Scientist: The target is a DUF934 domain-containing protein from Burkholderiales, possibly just one domain of it: MPEASHPDHLIRAGRLQADDARLFTPEADGPADQTPPDEPGWLVTLATWKAAAATLRARRHPVGVQLPPDARLDELTGPDGELDRAALSFIAIEFPVYTDGRGYSLAQLLRRRYGWDGELRAVGDVMIDTIHYQARVGFDSFLVKPGHDPQRALAAFRTFSVHYQHTYPAPLAA

The starting design is a 73-residue minibinder: RLRERLREIARIYRERGDYAEAARRFQELYREYGLYADADGFEFRSREDFEGNLGLFLHFSDPLIERIERRAQ

What is the site like?

Colleague: It spans helical target residues, including G101, R102, Y104, S105 and Y133, and loop residues such as Y98, T99 and D100. All the structures and binding effects we discuss are computed predictions rather than measurements.

Scientist: With the starting design as the reference, what does the binder loop mutation Y36K do?

Colleague: Predicted affinity is about the same, so the reference stays. Tyrosine rests against target D100, while lysine only grazes V97 and D100, suggesting the ring contributes little here.

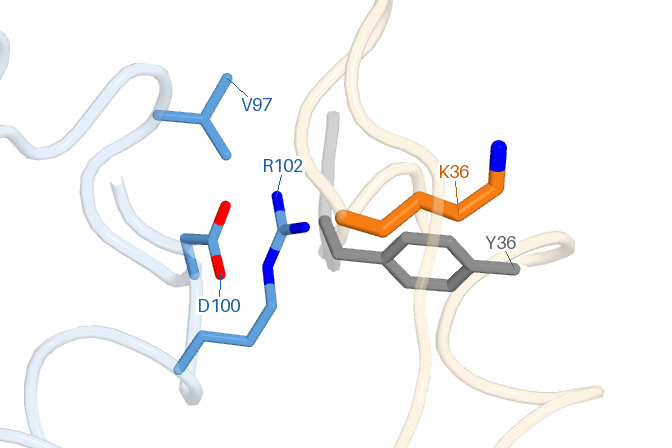
Y36K beside target V97, D100 and R102, with the old side chain gray, the new one orange and target residues blue. The close-ups each come from a single predicted structure, whose polar contacts are dashed; a bond that most other predictions lack is treated as absent in the text.

Scientist: And L54E, in the binder's third helix?

Colleague: That variant is expected to be a far weaker binder. Leucine lies against target L172, and with glutamate the binder cannot be placed reliably. A charge probably suits that hydrophobic contact poorly.

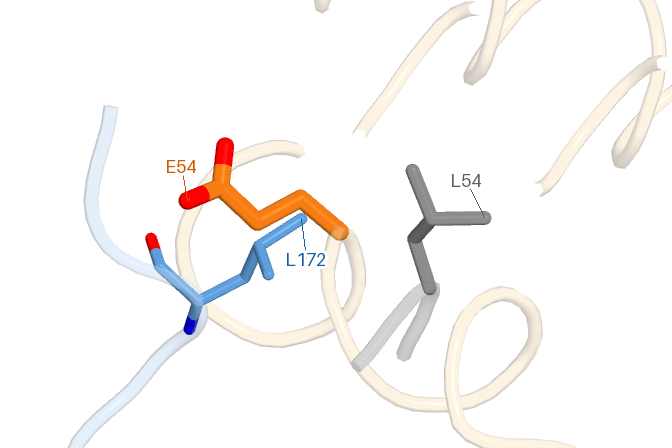
L54E near target L172, with the variant laid onto the earlier pose.

Scientist: What about D38H in a loop, together with G52V in helix 3?

Colleague: The pair is predicted to bind better and becomes the reference. Binder position 38 gives up a salt bridge to target R102, and histidine finds no lasting contact. Valine, however, nestles against target Y104 and Q108, where glycine only brushed Q108 and P171. Added packing may explain the gain, but neither mutation is tested alone.

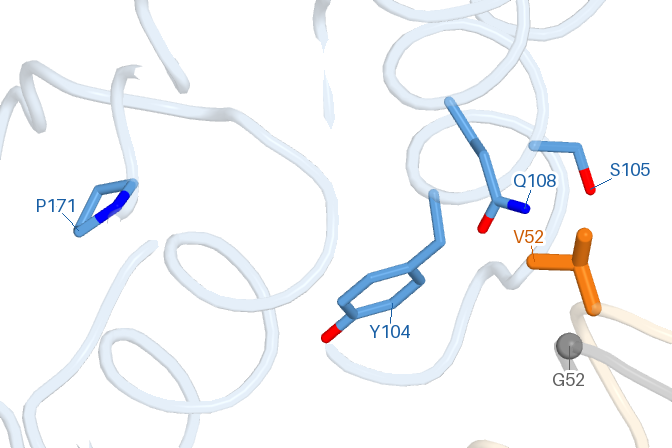
G52V with target Y104, S105, Q108 and P171.

Scientist: How does the loop mutation R45E fare?

Colleague: Predicted affinity is lower. Arginine hydrogen-bonds to the backbone of target P69 and A71 and leans on L106. Glutamate cannot donate such bonds, which may be why the variant has no dependable binding position.

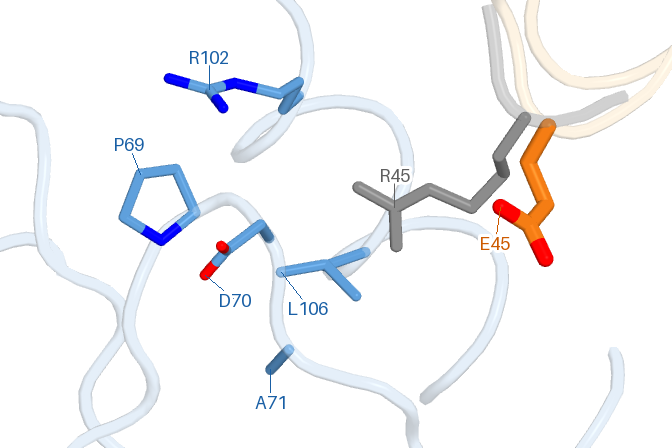
R45E laid onto the earlier pose, near target P69, A71 and L106.

Scientist: And N53E, in helix 3?

Colleague: It is expected to be a stronger binder, and we carry it forward. Glutamate keeps asparagine's contact with target G101 and hydrogen bond to S105, while adding packing against S105. Binder R45 also gains a hydrogen bond to that serine. The longer side chain may fit this spot more snugly.

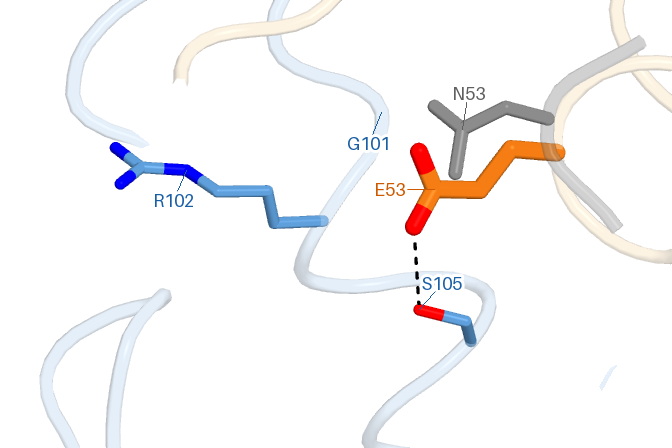
N53E with target G101, R102 and S105.

Scientist: What happens with E53A?

Colleague: The variant is predicted to bind far worse. Alanine cannot supply the side-chain hydrogen bond to target S105, and no convincing complex emerges. That suggests the polar contact is an anchor.

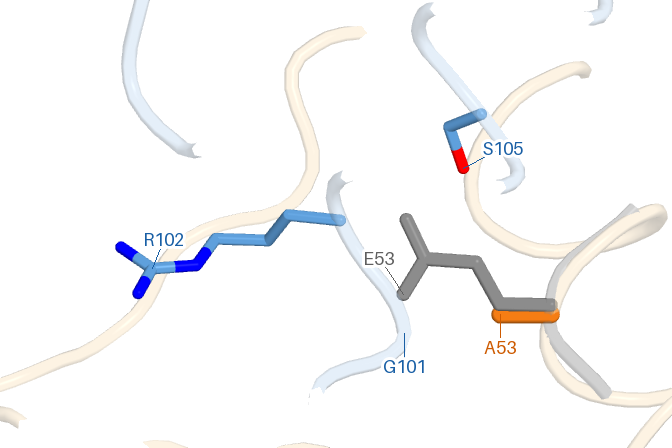
E53A with target G101, R102 and S105.

Scientist: Back in the loop, what about R45M?

Colleague: Predicted affinity is far lower. In this reference, arginine hydrogen-bonds to target S105; with methionine, the binder's placement is uncertain. A long side chain without the polar tip seems insufficient.

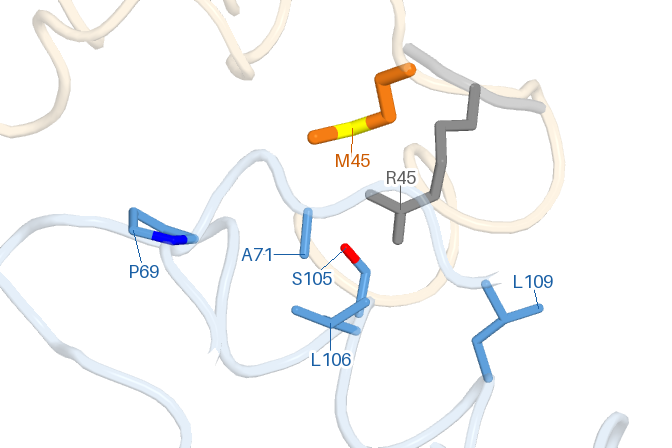
R45M laid onto the earlier pose, near target P69, A71, S105, L106 and L109.

Scientist: Suppose R45E is combined with E53H?

Colleague: This variant is expected to be a weaker binder. Binder position 45 trades its hydrogen bond to target S105 for contact with L109, while histidine bonds to S105 and the G101 backbone. Elsewhere, binder E48 switches its salt bridge from target R113 to R112, and binder R71 loses its hydrogen bond to target T99. The mutations' separate effects are unclear.

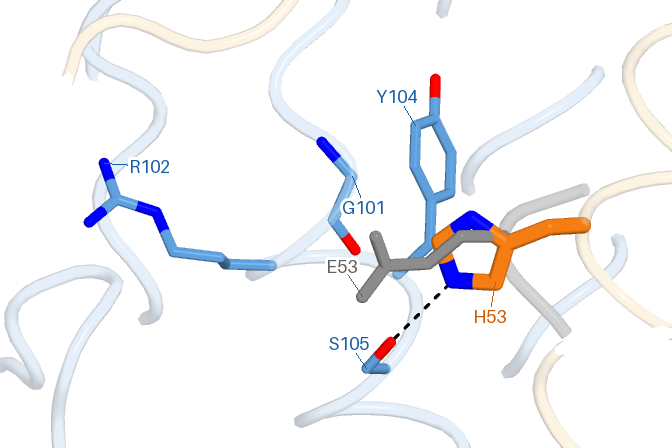
E53H with target G101, R102, Y104 and S105.

Scientist: What does Y36K do in the current reference?

Colleague: Here it is predicted to bind far better, giving a new reference. Tyrosine only skims target T99, whereas lysine lies against D100 and R102. Binder R45 shifts from target S105 to the A71 backbone, and binder L64 regains contact with target Y98. Lysine may suit acidic D100, but it also approaches positive R102, so charge alone is a poor explanation. Since the same mutation was neutral earlier, its benefit appears to depend on the intervening changes.

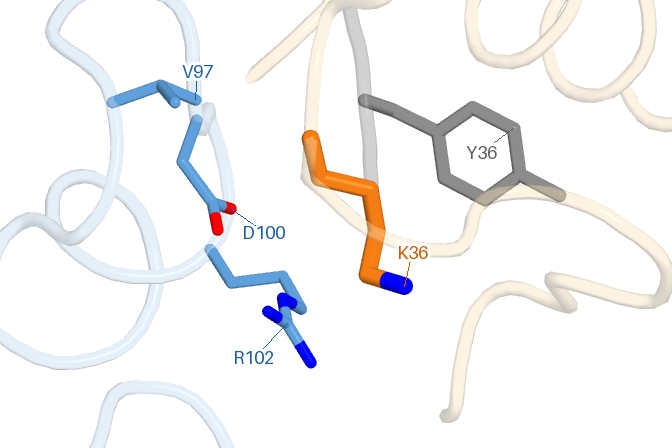
Y36K with target V97, D100 and R102, the old binder laid onto the new pose.

Scientist: And G55D, in helix 3?

Colleague: Predicted affinity is lower. Neither residue touches the target consistently, though binder L64 loses contact with target T130. The local contacts don't explain this result.

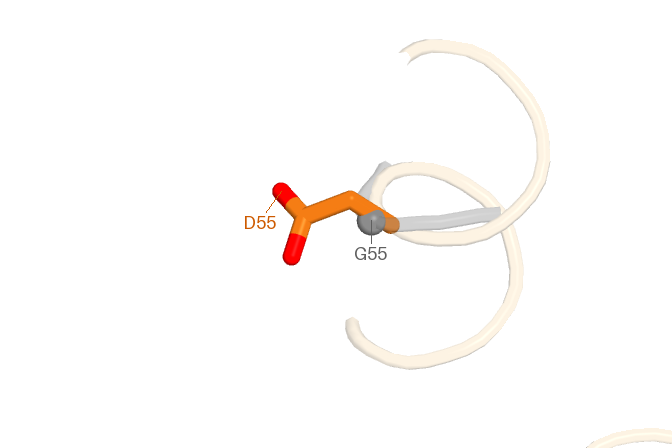
G55D, with no target residue close enough to draw.

Scientist: How about the loop mutation L35M?

Colleague: It is predicted to bind worse. Both side chains touch target T99, but with methionine this position loses its backbone hydrogen bonds to T99 and D100. Binder G34 picks up a bond to T99, while binder R71 lets go of it. Branched leucine may hold the loop in a more suitable shape.

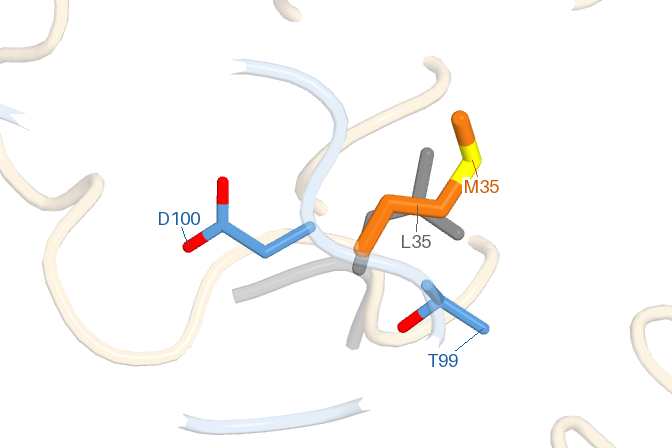
L35M with target T99 and D100.

Scientist: What comes of D49A, in helix 3?

Colleague: The variant is expected to be a stronger binder and becomes the reference. Aspartate sits against target S105, which alanine hardly reaches. New contacts appear elsewhere: binder G34 hydrogen-bonds to target T99, binder R45 bonds to the backbone of target P69, and binder F60 meets target Y104. A small, uncharged residue may let the surrounding interface settle.

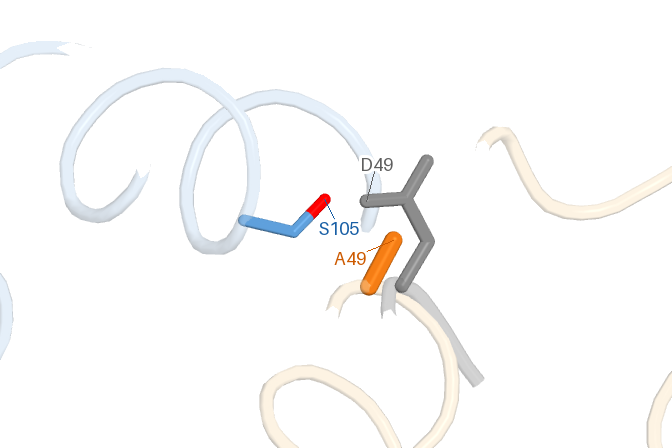
D49A beside target S105.

Scientist: And F57R in helix 3, with R67H in helix 4?

Colleague: Predicted affinity is far lower. In the reference, phenylalanine covers target G101, while R67 rests on target Y98 and forms a salt bridge with D129. The variant has no trustworthy docked arrangement. Adding charge at 57, shortening the reach at 67, or both could be responsible.

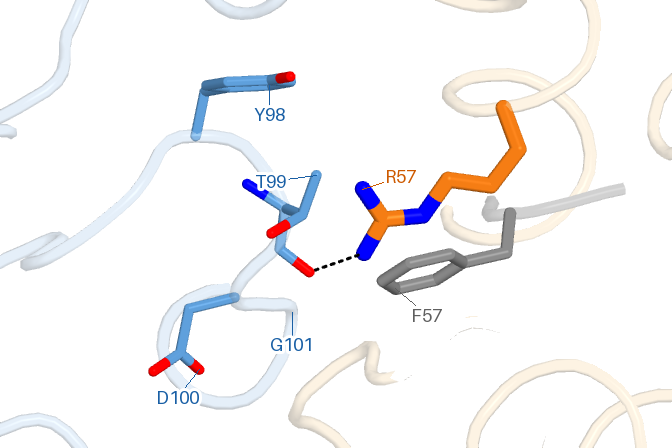
F57R with target Y98, T99, D100 and G101.

Scientist: What about E53D?

Colleague: It is predicted to bind far worse. Aspartate still touches target G101 but loses both the packing and the hydrogen bond with S105. Its charge is unchanged and it is one carbon shorter, so geometry probably matters. Similarly short asparagine did make that bond in an earlier design, so length is not the whole story.

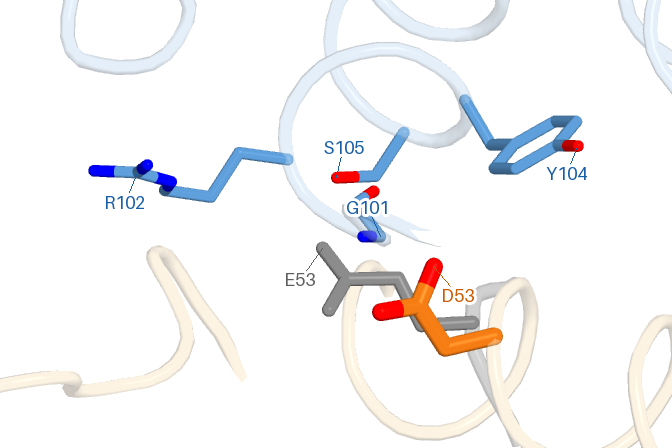
E53D with target G101, R102, Y104 and S105.

Scientist: How does F57S fare?

Colleague: A weaker binder is expected. Serine loses the ring's contact with target G101. Binder L35 also loses its backbone bond to target D100, and binder K36 parts from target R102. Because glycine has no side chain, a broad ring can lie close against it, and may support the nearby binder loop too.

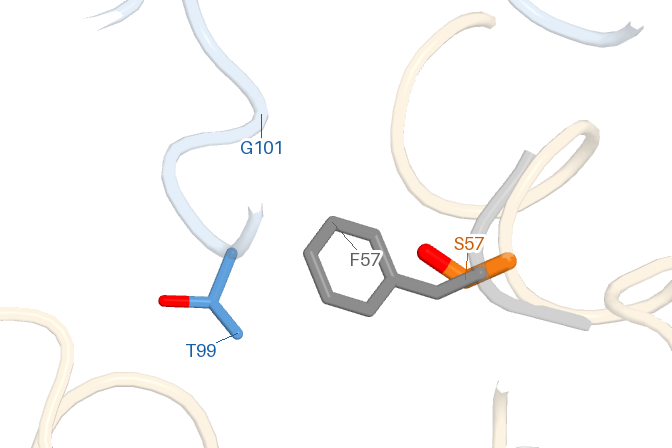
F57S with target T99 and G101.

Scientist: And E53A in this reference?

Colleague: Again, predicted affinity is far lower. Without glutamate to meet target G101 and hydrogen-bond to S105, the binder has no reliable placement. The mutations adopted in between apparently cannot compensate.

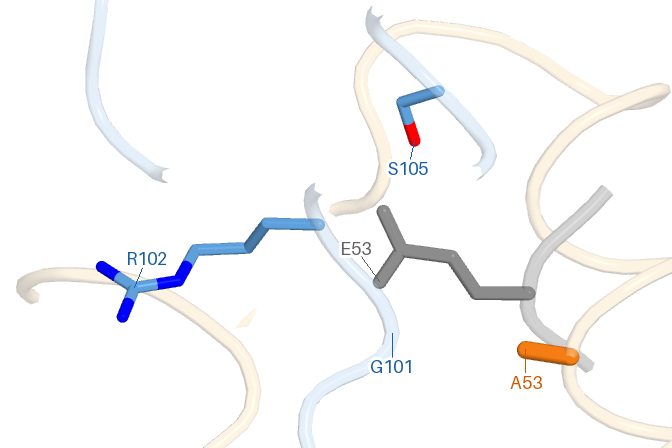
E53A beside target G101, R102 and S105.

Scientist: Which design is best overall?

Colleague: The one carrying Y36K, D38H, D49A, G52V and N53E: RLRERLREIARIYRERGDYAEAARRFQELYREYGLKAHADGFEFRSREAFEVELGLFLHFSDPLIERIERRAQ

It is predicted to bind far better than the start, and its interface is modelled with confidence.

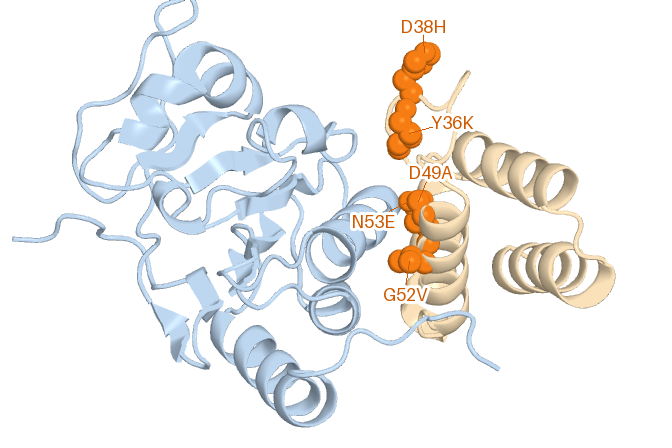
The final complex, with the target pale blue, the binder pale orange and side chains that differ from the start as orange spheres.

Scientist: So what does this target want from a binder?

Colleague: Around target G101 to Q108, the predictions favor glutamate at binder position 53 to hydrogen-bond with S105, an aromatic ring at 57 and small alanine at 49. Valine at 52 adds packing, though its evidence is shared with H38. In the binder's loops, they favor arginine at 45 to bond with the target backbone, leucine at 35 and, in this background, lysine at 36.

The modelled interface also uses hydrophobic binder residues L56, F60 and L64 around target Y133, and salt bridges from binder E48 and R67 to target R113 and D129, respectively, although no variant isolates these. The predictions argue against alanine or aspartate at 53, glutamate or methionine at 45, methionine at 35, serine at 57, and acidic residues at 54 or 55.